The target is 3-isopropylmalate dehydratase small subunit 1 from Deinococcus radiodurans. Its site spans helices, loops and a little strand, mixing aromatic side chains and prolines with charged groups. The binder is a 64-residue minibinder with two helices.

Target sequence: MPRIWKFGDSVNTDDILPGKFAPFMAGEDVFQTFAFHYVRPEFAAQVQPGDVLIGGRNWGLGSSREYAPQALKKLHIGGIVAPSFARIHYRNLLNLGIPAFEYDLTELLEDGDEVTLDAQTGLLTYADGTVQLPPPPEFLREALKEGSILEFFKKHGRFPGEEPGAEASTETASAAE

Starting binder: PKPWEDMTEDEQLDEEERQMLQRILDYVLDRYRANGYTLTPADQREYKAGLNELRQRILRRLAR

All structures and binding effects here are computed predictions, not experimental findings. Each step makes swaps in the parent, meaning the best binder so far.

Introducing W4L and R60W into the starting binder keeps its predicted affinity about the same. Leucine retains the tryptophan's contacts with target F153 and G157, suggesting that this loop position needs no large ring. Binder position 60 has no steady contact either way. Neither swap is kept.

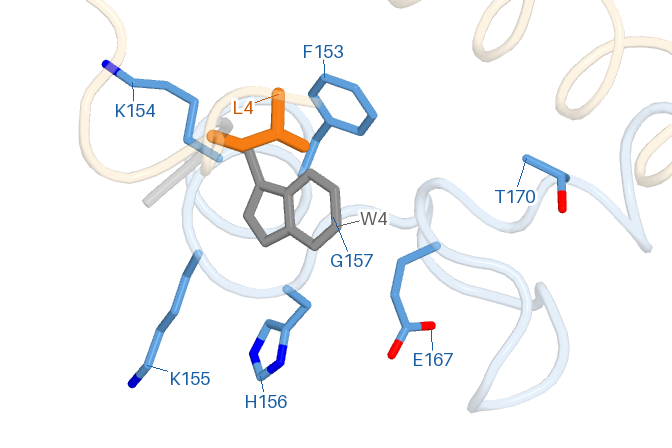
W4L near target F153, K154 and G157, with the old side chain gray, the new one orange and target residues blue. Only one of the repeated predictions is pictured each time, with dashes for its possible hydrogen bonds; the text goes by what most predictions agree on, which may be fewer bonds.

For W4E, Y37H and R55H, the predicted effect on binding is roughly null. Binder H37 preserves the hydrogen bond to target E102, while H55 stays against target F153 and F159 and replaces a salt bridge to E162 with a hydrogen bond. Histidine may cover both roles adequately. The pose shifts, binder E4 meets target L150, and the parent stands.

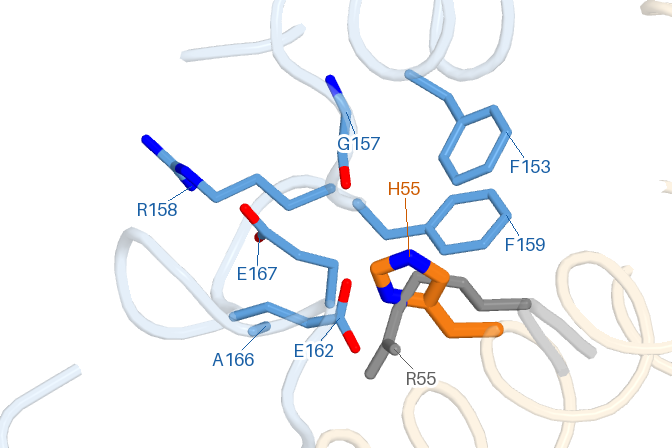
R55H with target F153, F159 and E162.

Q22Y and L51W strengthen predicted binding. In helix 1, Y22 keeps the glutamine's contact with target R91 and adds a hydrogen bond to E66. In helix 2, W51 still lies against target F159 and E162 and takes over binder Y47's hydrogen bond to the target P160 backbone. Each ring offers more surface and a polar group, so either could help. This becomes the parent.

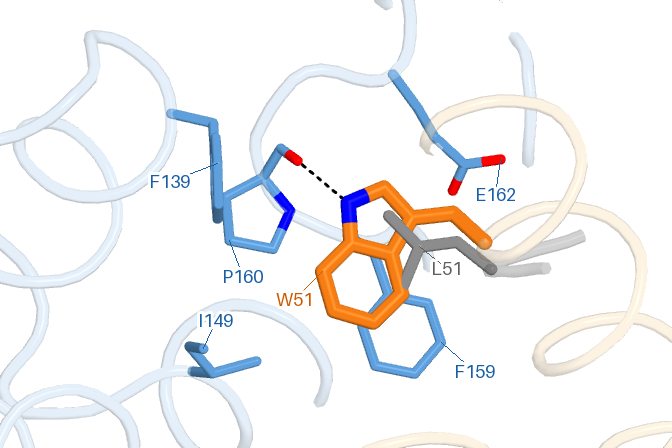
L51W with target F159, P160 and E162.

L13D, Y27W and E53A come out as probably indistinguishable from the parent in modelled binding. Aspartate gives up the leucine's contact with target L150, which seems dispensable, and binder positions 27 and 53 have no steady partner before or after. The swaps are dropped.

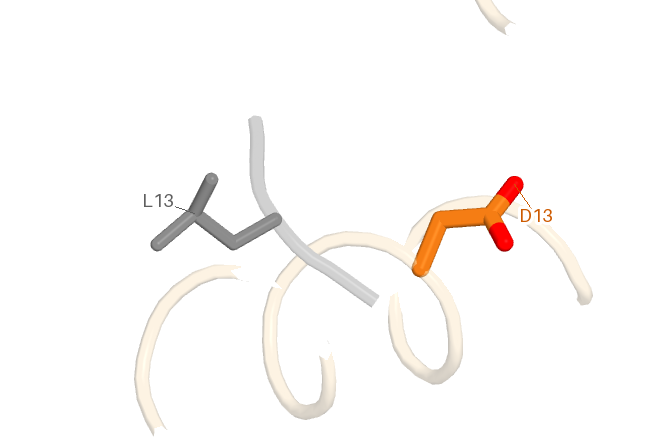
L13D, with the old binder laid onto the new pose and no target residue close enough to draw.

W51Y and R55Y are predicted to make a far looser binder and are discarded. The tyrosines find aromatic neighbours, but neither touches target E162, and the pose shifts. Losing the arginine's salt bridge to E162 and the tryptophan's bond to the target P160 backbone may both contribute.

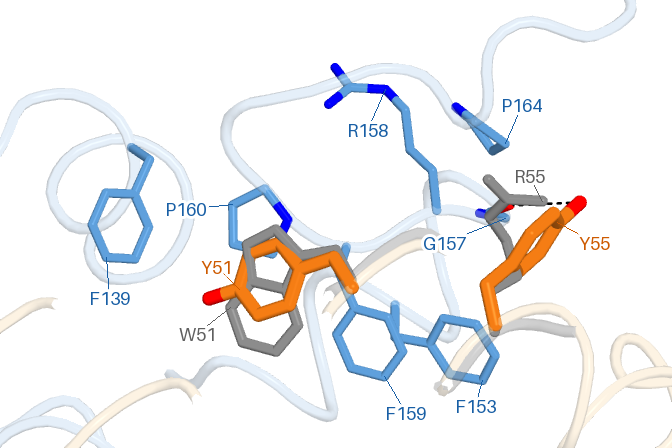
R55Y and W51Y with target F139, F153 and F159.

Introducing Y37G and W51L lowers predicted affinity, so the parent stays. Glycine in the connecting loop removes the hydrogen bond to target E102 and the contact with P134, while leucine's side chain cannot hydrogen-bond to target P160. Binder R33 also loses packing against target Y90 and E102. This step does not separate the swaps' effects.

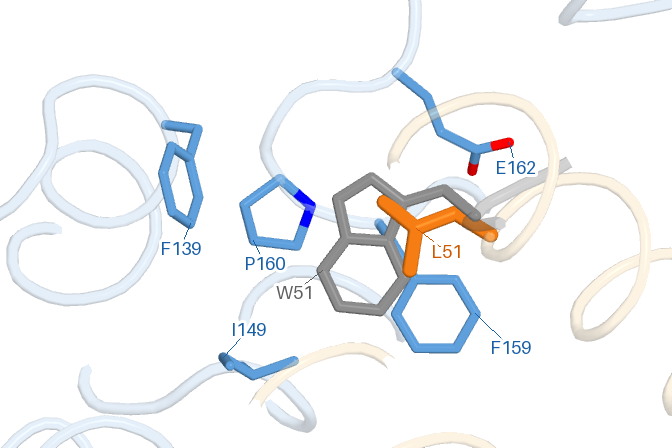
W51L with target F159, P160 and E162.

The computed effect of E5Y and E9M on binding is unfavorable, and neither is kept. Binder position 5 trades a backbone hydrogen bond to target K154 for contacts with E28 and D29. Methionine removes a like charge near target E66 and rests on I149 and L150. The pose shifts, however, and binder Y22 loses its bond to target E66, which may help outweigh those gains.

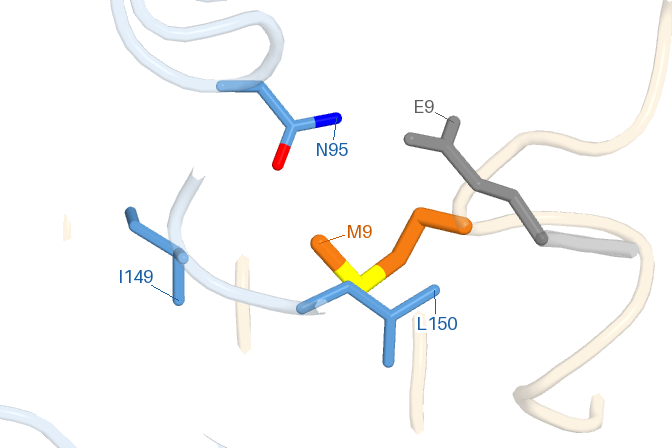
E9M near target I149 and L150, with the old binder laid onto the new pose.

L29A and D30E leave predicted binding about unchanged. In helix 1, alanine keeps target Y90 but no longer reaches R91 or L94, and glutamate loses the aspartate's salt bridge to target R87. The pose shifts, and the contacts do not explain why these losses cost so little. The parent is retained.

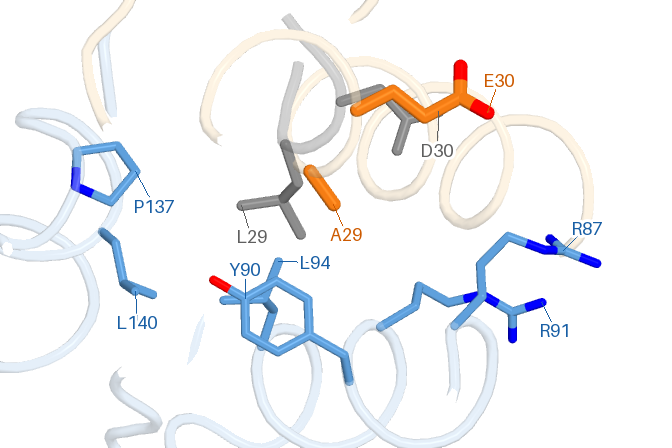
L29A and D30E with target R87, Y90, R91 and L94.

With E5S and R33V, modelled binding is probably indistinguishable from that of the parent, which stays. Serine only grazes target K154. Valine gives up the arginine's contact with target Y90 and salt bridge to E102, so that bridge appears dispensable here, where binder Y37 remains to engage E102.

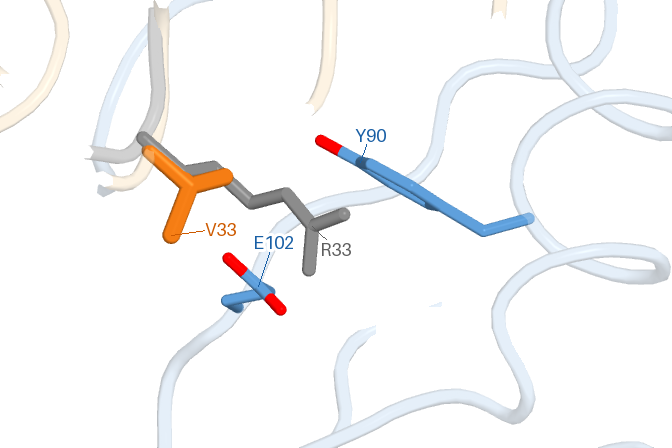
R33V with target Y90 and E102.

Y47R and W51L are expected to make a slightly tighter binder. In helix 2, R47 keeps the contact with target F139 and adds a hydrogen bond to the G161 backbone, perhaps offsetting the bond to target P160 that leaves with the tryptophan. Binder R55 also gains packing against target R158 and E162. Both swaps carry forward, alongside Y22.

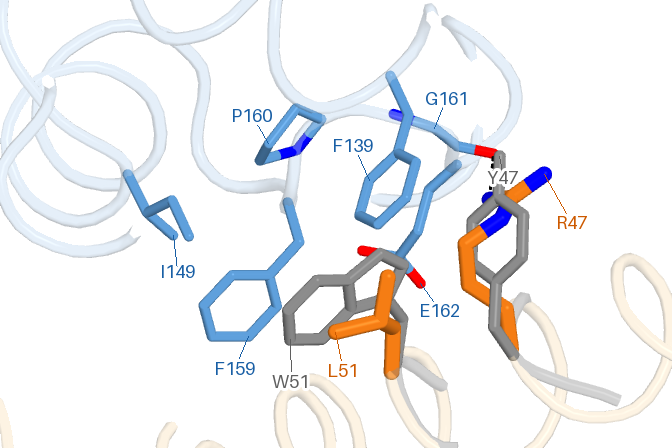
W51L and Y47R with target F139, P160 and G161.

Introducing W4Y and Y22D lowers computed affinity, and both are dropped. Binder Y4 keeps target F153 and K154. Binder D22 gains a salt bridge to target R91 but loses the tyrosine's bond to E66, and neighbouring binder D26 loses packing against target R87 and R91. Position 4 tolerates other swaps, so losing Y22 is the likelier cause.

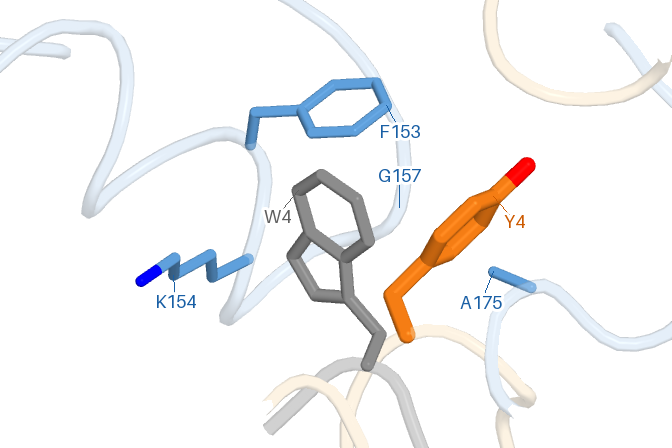
W4Y with target F153, K154, G157 and A175.

For W4M, Q12W and I58G, the predicted effect on binding is essentially null. Binder positions 4 and 58 lose their contacts, including those with target F153, while W12 extends from target L150 to F153 and K154. The new ring may compensate by covering some of the same surface. The parent is unchanged.

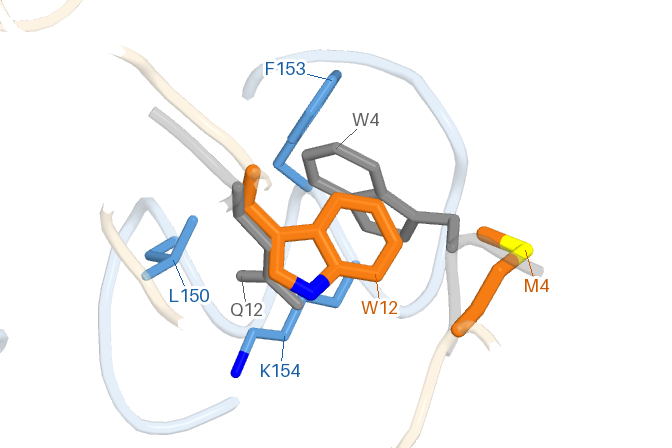
Q12W and W4M with target L150, F153 and K154.

R47L and L51W leave modelled binding about where it is, so the parent stays. Leucine holds target F139 but loses the bond to G161, while tryptophan adds contact with target F139 and a bond to the P160 backbone. It looks like an even trade of backbone hydrogen bonds.

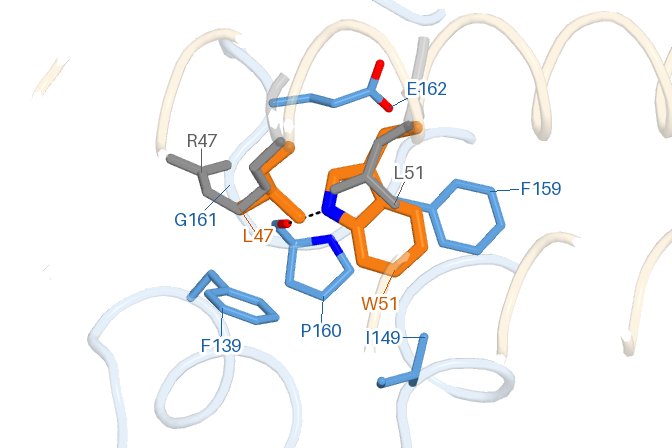
L51W and R47L with target F139, P160 and G161.

E9V and D26M come out as probably looser than the parent in the prediction and are not kept. Valine gains contact with target L150 and E151. Methionine lies along target R87, I88 and R91 but cannot make the aspartate's salt bridge to R91, suggesting that this basic patch prefers an acid.

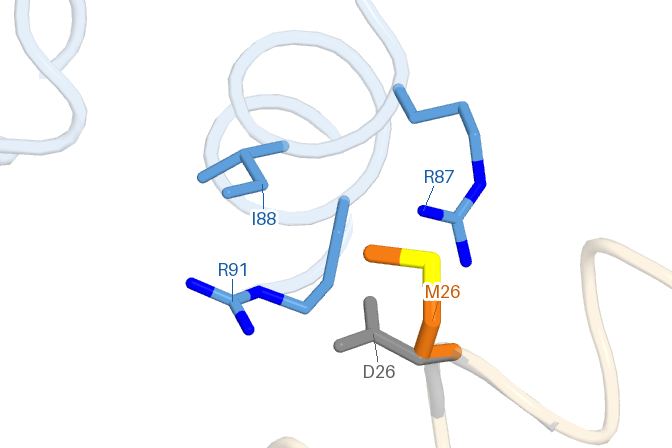
D26M with target R87, I88 and R91.

R47L, L51W and R61H are predicted to make a slightly tighter binder, which becomes the parent. Binder L47 and W51 both touch target F139, the bond to G161 is lost, and binder L21 gains target I149 and L150. Only R61H distinguishes this step from the earlier neutral pair, yet neither residue at position 61 steadily touches the target, so no direct contact explains its small effect.

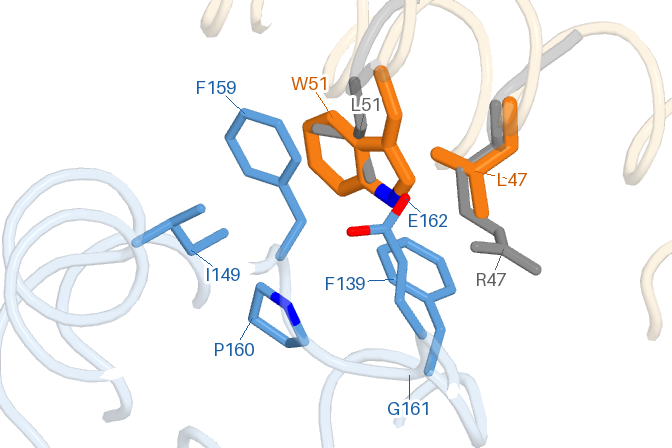
L51W and R47L with target F139, F159 and E162.

Introducing R33N and Y37A lowers predicted affinity, and the parent stands. The shorter side chains abandon target E102 and P134 and only brush Y90. Since losing R33 is tolerated with Y37 present, the cost may come from removing the tyrosine or from stripping E102 of both partners.

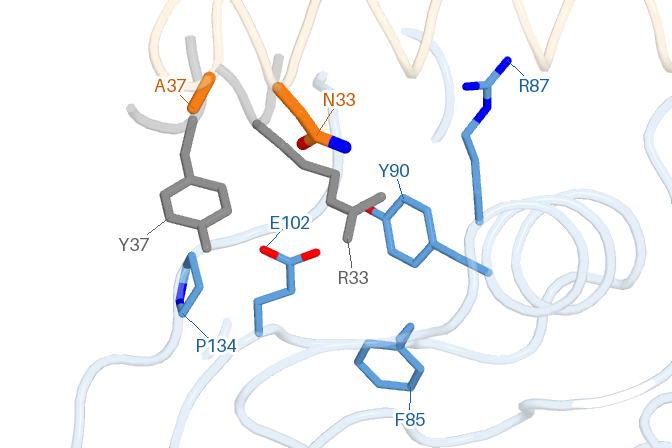
R33N and Y37A with target Y90, E102 and P134.

The computed effect of Y22Q, L47Y and W51L on binding is strongly unfavorable, and they are rejected. They restore the starting sequence apart from H61. Binder Y47 regains its bond to target P160, but glutamine loses target E66, leucine loses target F139, and the pose shifts. This supports the parent's three residues as a group.

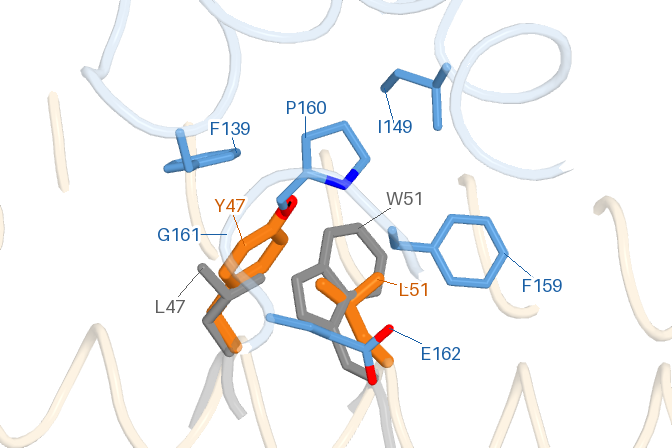
W51L and L47Y with target F139, F159 and P160.

L21W, D26Y and R33W greatly weaken predicted binding and are discarded. The binder adopts a different pose. Its position 21 leaves target I149 and L150, the salt bridges to target R91 and E102 disappear, and binder W33 lands among target R91, L94, F139 and I149. These bulky rings together probably cannot fit the original seating of helix 1.

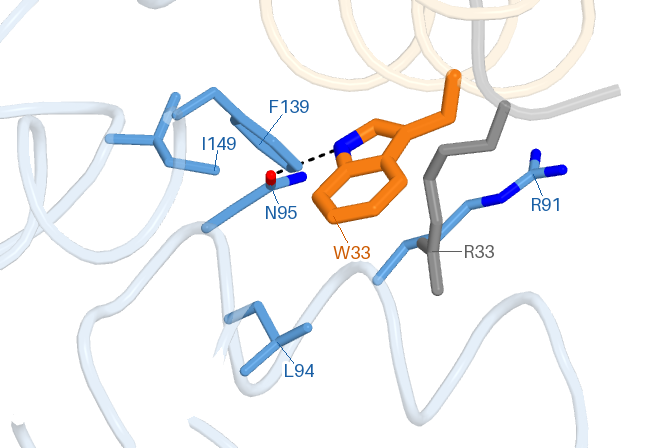
R33W near target R91, L94, F139 and I149, with the old binder laid onto the new pose.

The best design overall carries Q22Y, Y47L, L51W and R61H. It is predicted to bind far better than the start, with a confidently modelled interface.

Final binder: PKPWEDMTEDEQLDEEERQMLYRILDYVLDRYRANGYTLTPADQRELKAGWNELRQRILRHLAR

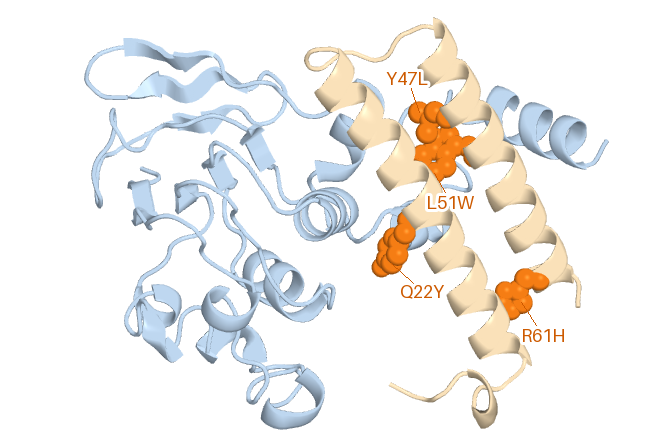
The whole final complex, with the target pale blue, the binder pale orange and side chains that differ from the start as orange spheres.

On binder helix 1, the predictions favor tyrosine at 22 to span target E66 and R91, and aspartate at 26 to pair with R91. Binder L21, L25 and L29 cover target I149, F139 and Y90, although alanine at 29 is tolerated alongside D30E. Binder Y32, never varied, lies along target P135 to P137. Binder position 37 does best with a hydrogen-bonding ring, tyrosine or histidine, facing target E102, while R33 appears more replaceable.

On helix 2, the predictions favor leucine at 47 with tryptophan at 51 over target F139 and F159, with the arginine and leucine pairing close behind. Binder position 55 suits a side chain that can both rest on target F153 and bond to E162, as arginine and histidine do. Binder position 4 seems permissive. The predictions argue against trading Y22 or D26 away, leaving target E102 or E162 without a polar partner, and crowding the contact face of helix 1 with several new large rings at once.